Interviewer: A phenylalanine on one of the target's helices sits among side chains from two binder helices. The target is an HU domain-containing protein from a Bacteroidales bacterium, and the binder is an 85-residue minibinder.

Target sequence: MIILLKNIVIMAIKFFKQKRKIVINSVVFEKYLPIMQHETEVGFEEMAQMIEKNSTMSRGDILGVLAELETASIFMLENGHTVRLGLLGAFYPTIEVKSADSPEKVTRKLIKRFKILFKPSKYLKTRFKNVEFVLGDNKVKEVNYKKK

Starting binder sequence: SEELDRKFEQLDRELDEVIAEIAEEVTPARRHRLMDLVNQYGSALMDSLHEAIESGSMSEEGKKLFRQRAKKFAESFQVLKEAYQ

Co-folded model of the target and the binder:
């Protein structure tokens, strides 16, 4: 008998059934695939309430630190630094560019946009392997895709 | 944790050193080092929050220490912003 309350996964991500019609060589194929239910967005206020409840830390202290980390992270990213947020992973600044035929033509005009990428940490990736899924209901949702 | 506390002690020393150097003269190398240290400090603060959640509590001493570190972070970031003006 296993009594491991901390190791029991109670929560699961809901998914639903989606019907997809695909036409190949004038033949209609009906395929069915899972589609993930997206929950509501959780912001800093709700996160601070959860941390306060679970840690005895004051909400004001938590919100203050989160705000400072946010502001500092934006500043560091704008200056070309990778920003690591603990066990979550890192934000990576990068650029999308065009090429030129010669070195003297390499100017800032070749930079199309500044981009931010997120790379999850190894810890977070390991946690993702344990995500559970559950069927929400038996209803089938139809999505009509038009090829080309 | 003791490991995290040692990290903060190291960062505190390195921050004090570079901030004193910047007060004397701002150089590109000193700005870069300060930015790197502020980045590491912010990451350590996130780890502190993670540890508090996993343990389910934080002592009064731990809460006081967290506030001191948050203040150090904010002050160090302010110095960094001024070094880029």

How do they meet?

Designer: That residue is target Phe75, part of a largely nonpolar surface that extends through Leu69 and Val65 to Met57 and Ile51. The binder covers it with its second and third helices and the loop between them. All structures and outcomes here are computed, not measured. Each variant is compared with the reference, the best design so far, beginning with the starting binder.

Interviewer: What consequence does Arg67Val have for binding?

Designer: Predicted binding becomes much weaker. Arg67, on the binder's third helix, lies against target Asp61 and forms a salt bridge with it. With valine, the binder has no reliable placement on the target. A short, uncharged side chain cannot pair with the aspartate, which probably accounts for the loss.

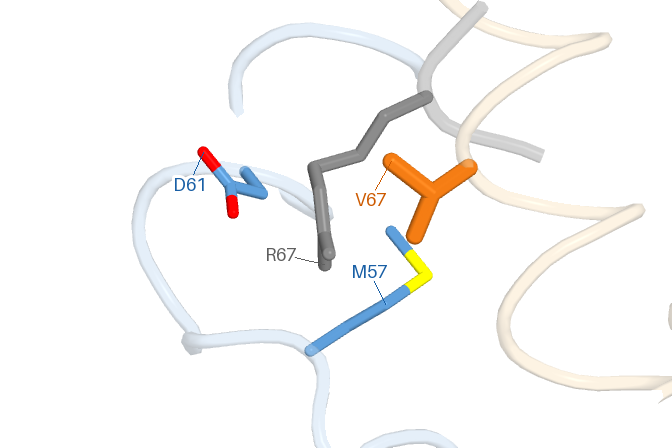
Arg67Val near target Met57 and Asp61, with the old side chain in gray, the new one in orange and target residues in blue. These views use one predicted model apiece and draw its polar contacts as dashes; the description keeps to bonds found in a majority of the models.

Interviewer: Can you tell me whether Leu49Ile improves or worsens binding?

Designer: It improves predicted binding greatly. On the binder's second helix, Leu49 touches target Met57, while isoleucine keeps that contact and also reaches target Ile51. Branching closer to the backbone seems to fit this nonpolar patch better, although binder Lys63 stops resting against target Thr56. This variant becomes the reference.

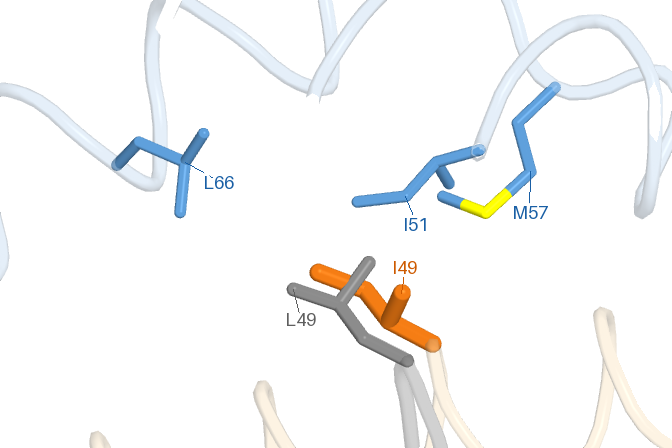
Leu49Ile with target Ile51, Met57 and Leu66.

Interviewer: What does Ala52His do to the binder's affinity?

Designer: It lowers the computed affinity sharply. Binder Ala52, a helical turn further along, sets its methyl group against target Met57. Histidine leaves the arrangement of the complex uncertain, and my inference is that a bulky, polar ring does not fit there.

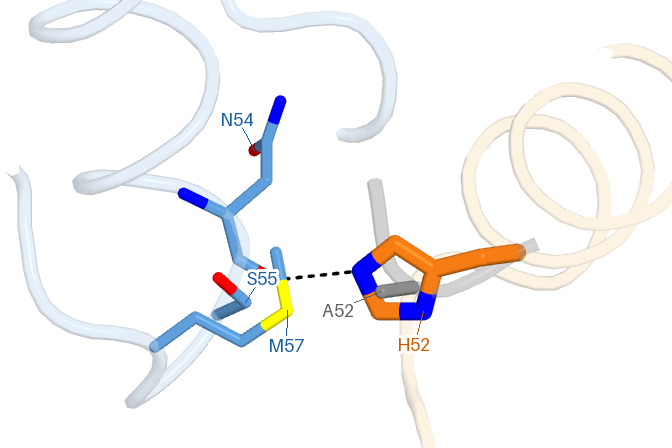
Ala52His beside target Asn54, Ser55 and Met57.

Interviewer: Suppose Lys81Leu were present. Would this become a poorer binder?

Designer: No, it is predicted to be about as good as before. Near the end of the binder's third helix, both residues lean on target Phe75. Lysine's hydrocarbon stem may already supply what leucine offers, and the reference keeps it.

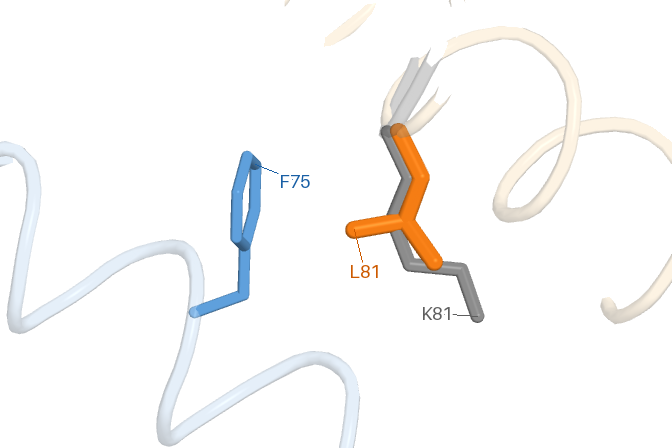
Lys81Leu next to target Phe75.

Interviewer: What's Met58Ser likely to do to binding?

Designer: It is expected to diminish it greatly. In the binder's loop, Met58 nestles against target Met57, and its backbone hydrogen-bonds to target Ser55 and Thr56. Serine only grazes Thr56. Binder Leu45 and Ala52 also lose their respective contacts with target Val65 and Met57, and binder Lys63 trades its hydrogen bond to target Thr56 for simple contact. Methionine's side chain may hold the loop where its backbone can pair with the target.

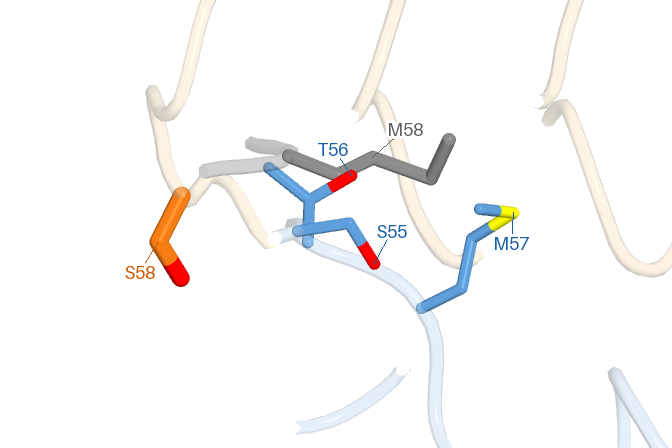
Met58Ser alongside target Ser55, Thr56 and Met57.

Interviewer: Does the Phe66Leu variant bind less well than the reference?

Designer: Yes, far less well in the prediction. From the binder's third helix, Phe66 spans target Met57, Asp61 and Val65. With leucine, no dependable bound arrangement emerges. Both residues are hydrophobic, so the ring's size and flat shape probably matter.

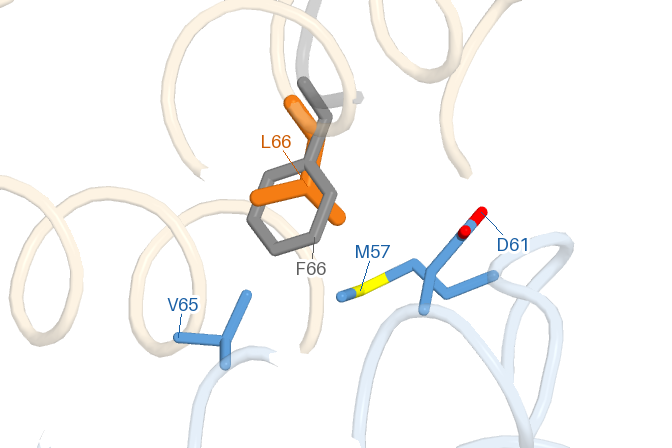
Phe66Leu with target Met57, Asp61 and Val65.

Interviewer: What consequence does Arg67Leu have?

Designer: Modelled binding becomes much weaker. Leucine is longer than valine, but it is equally unable to form arginine's salt bridge with target Asp61, and the binder's position is again uncertain. Together, the two variants suggest a need for positive charge at the end of a long side chain.

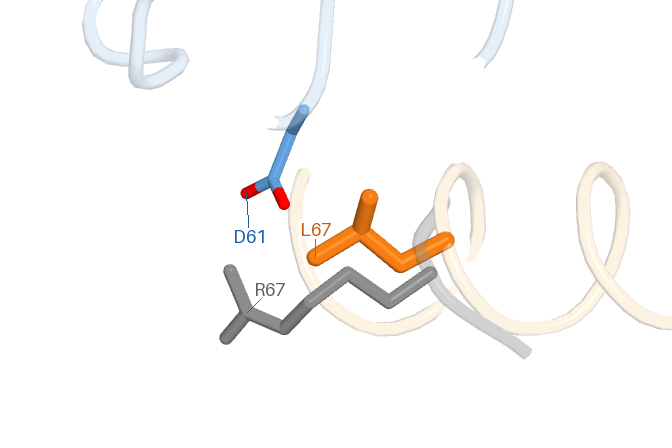
Arg67Leu near target Asp61.

Interviewer: Does Ala70Leu improve or worsen binding?

Designer: It worsens predicted binding severely. Ala70, on the binder's third helix, only brushes target Val65, yet the leucine variant cannot be placed reliably. A light contact need not mean spare room, and alanine may be what lets the helices approach closely.

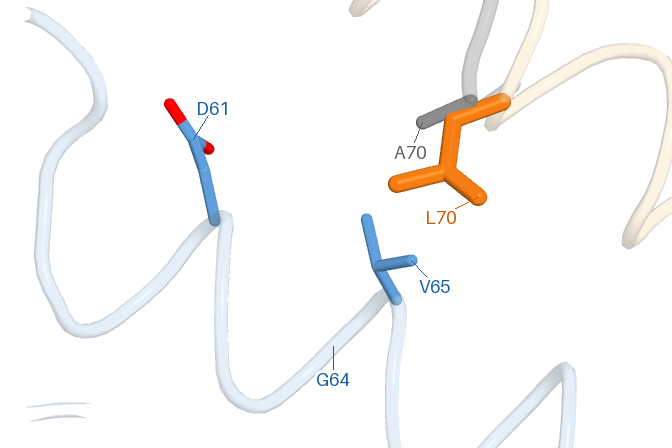
Ala70Leu with target Asp61, Gly64 and Val65.

Interviewer: What does Leu80Gln do to affinity?

Designer: It lowers the predicted affinity a great deal. Leu80, late in the binder's third helix, rests on the ring of target Phe75. Glutamine yields no trustworthy picture of the complex. Its amide prefers water or hydrogen-bonding partners, so it probably makes a poor cover for that ring.

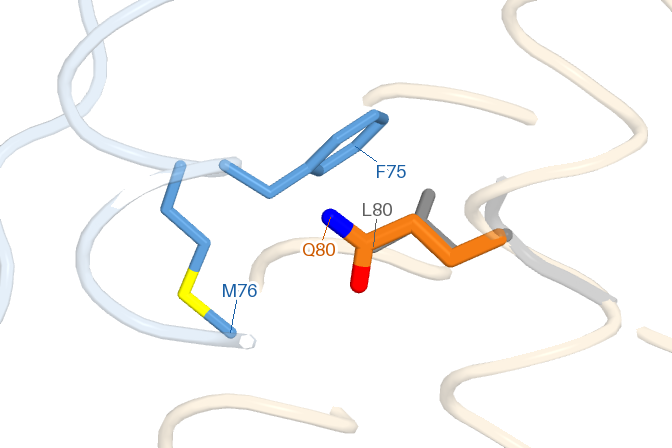
Leu80Gln, overlaid on the reference's pose, with target Phe75 and Met76.

Interviewer: Suppose Leu80Asp were present instead. Would the binder be poorer than the reference?

Designer: Yes, far poorer, as computed. Leucine's contact with target Phe75 again gives way to an unresolved placement. Aspartate is short and charged, and costly to remove from water. Both substitutions point to a need for nonpolar surface here.

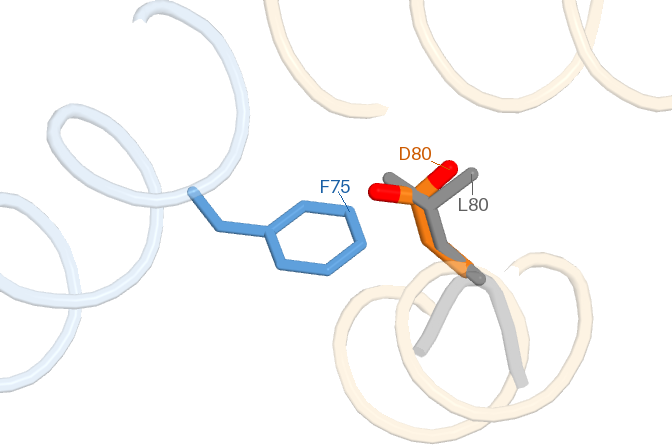
Leu80Asp, overlaid on the reference's pose, with target Phe75.

Interviewer: What's Phe77Lys likely to do?

Designer: It is predicted to diminish binding. Phe77, on the binder's third helix, covers target Thr71, Ala72 and Phe75. Lysine still touches Ala72, hydrogen-bonds to Thr71 and to the backbone of target Glu68, and forms a salt bridge with that glutamate. It loses Phe75, however, and the new polar contacts apparently do not make up for the missing ring.

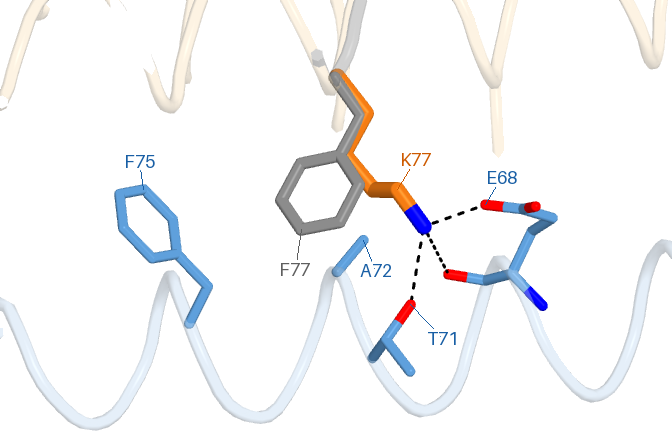
Phe77Lys with target Glu68, Thr71, Ala72 and Phe75.

Interviewer: Does the Ala74Lys variant bind less well than the reference?

Designer: No, about as well, by prediction. At this position on the binder's third helix, alanine and lysine both touch target Glu68. No salt bridge appears, so an opposite charge nearby does not guarantee a pairing. Alanine stays.

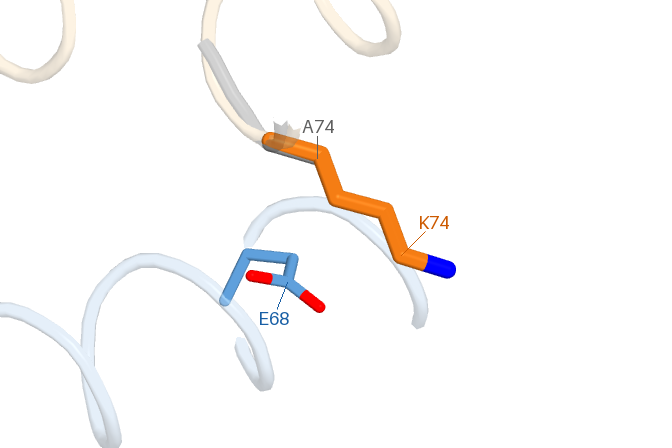
Ala74Lys beside target Glu68.

Interviewer: What consequence does Phe77His have for binding?

Designer: Computed binding becomes much weaker. Histidine keeps phenylalanine's contacts with target Thr71 and Ala72 and adds a hydrogen bond to target Glu68. Like lysine, though, it loses target Phe75. This suggests that the position needs a large hydrophobic side chain, and that a smaller, polar ring cannot stand in.

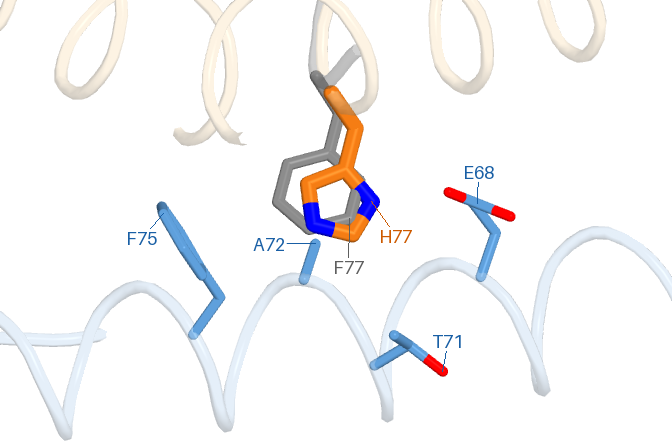
Phe77His among target Glu68, Thr71, Ala72 and Phe75.

Interviewer: Can you tell me whether Met46Leu improves or worsens binding?

Designer: It improves modelled binding. In the middle of the binder's second helix, both residues sit against target Leu69 and Leu85. Nearby, binder Asn39 gains contact with target Val83 and loses a hydrogen bond to the backbone of target Thr82. These contacts do not clearly explain the gain, though the less flexible leucine may cost less to hold in place. It joins Leu49Ile in the reference.

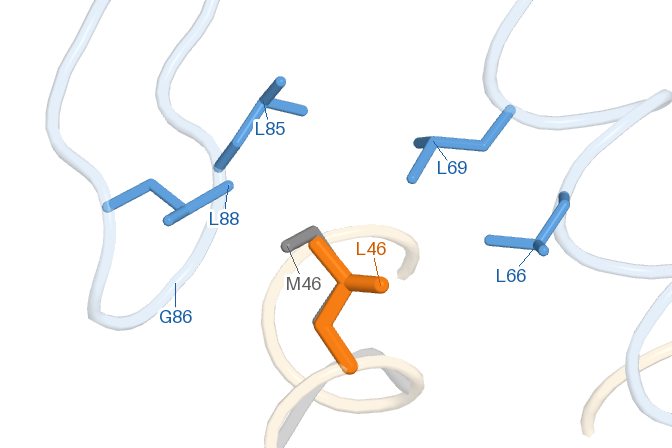
Met46Leu with target Leu66, Leu69, Leu85, Gly86 and Leu88.

Interviewer: What does Ile53Phe do to affinity?

Designer: It raises the predicted affinity. Near the end of the binder's second helix, Ile53 touches target Ile51, and phenylalanine extends that contact to target Asn54. Elsewhere, binder Glu54 gains a salt bridge with target Arg127, binder Lys63 rests on target Thr56 again, and binder Phe73 loses target Ala72. The broader ring and these shifts may both contribute. The substitution is carried into the reference.

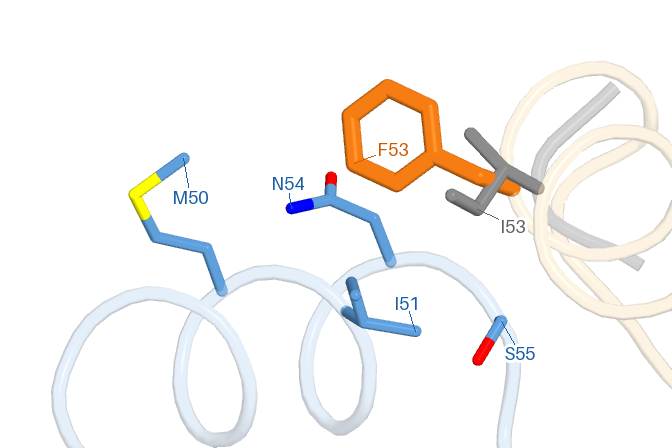
Ile53Phe near target Met50, Ile51, Asn54 and Ser55.

Interviewer: Suppose Lys81Tyr were present. Would binding suffer?

Designer: No, it is expected to stay about the same. Tyrosine lies against target Phe75, as lysine does. With leucine also neutral, this binder position appears tolerant of quite different side chains, and lysine is retained.

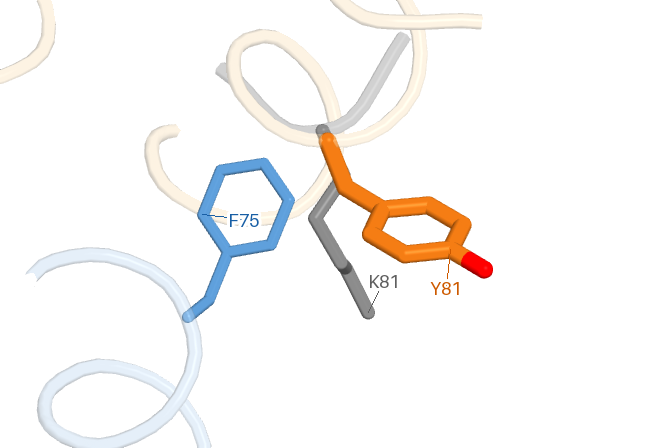
Lys81Tyr beside target Phe75.

Interviewer: What's Asn39Leu likely to do to binding?

Designer: Diminish it, according to the prediction. Asn39, on the binder's second helix, touches target Met76 and Val83 and hydrogen-bonds to the backbone of target Arg84. Leucine keeps the nonpolar contacts but cannot make that bond. Binder Ser43 also loses its hydrogen bond to the backbone of target Gly86, and binder Leu46 and His50 part from target Leu85 and Leu87, respectively, although binder Phe53 gains target Met50. Asparagine probably aligns the helix along the target's strand, and it stays.

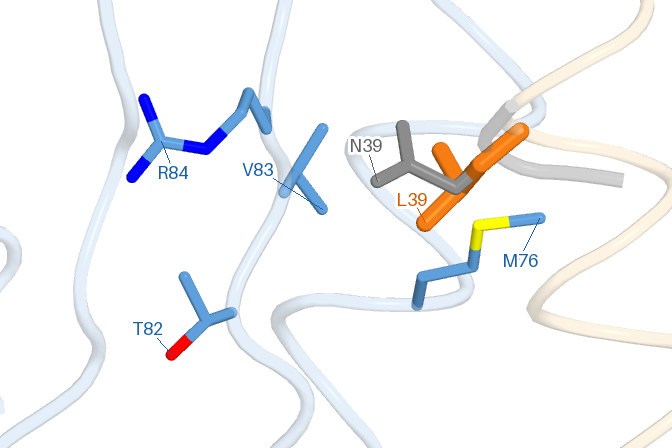
Asn39Leu with target Met76, Thr82, Val83 and Arg84.

Interviewer: Which design ranks best overall?

Designer: Leu49Ile/Met46Leu/Ile53Phe, which is predicted to bind far better than the starting binder and has a confidently modelled interface.

Its sequence is: SEELDRKFEQLDRELDEVIAEIAEEVTPARRHRLMDLVNQYGSALLDSIHEAFESGSMSEEGKKLFRQRAKKFAESFQVLKEAYQ

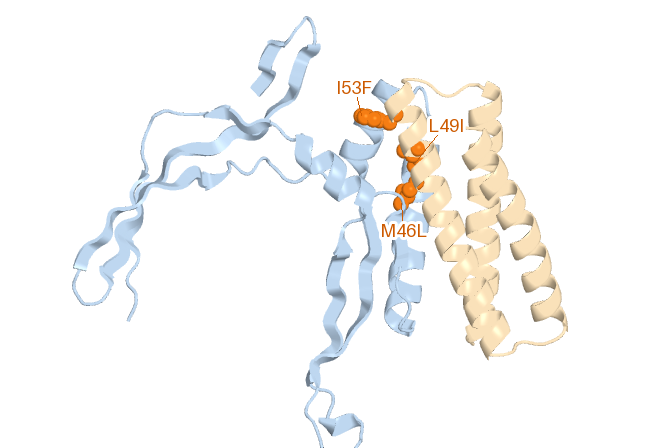
The whole Leu49Ile/Met46Leu/Ile53Phe complex, with the target in pale blue, the binder in pale orange and the substituted side chains as orange spheres.

Interviewer: So what does this target want from a binder?

Designer: The predictions favor a closely fitted hydrophobic face. On the binder's second helix, that means leucine at 46 against target Leu69 and Leu85, isoleucine at 49 against target Ile51 and Met57, and phenylalanine at 53 against target Ile51 and Asn54. In the binder's loop, they favor methionine at 58, with its backbone bonded to the target. On the third helix, they favor phenylalanine at 66 across target Met57 and Val65, with phenylalanine at 77 and leucine at 80 covering target Phe75.

They also favor specific polar anchors, namely binder Arg67 paired with target Asp61, and binder Asn39 bonded to the backbone of the target's strand. Binder positions 74 and 81 accept the substitutions tried, without predicted benefit.

The predictions argue against making those anchors hydrophobic, putting polar or charged residues at binder positions 77 and 80, shrinking the side chains at 58 and 66, and replacing the alanines at 52 and 70 with bulky residues.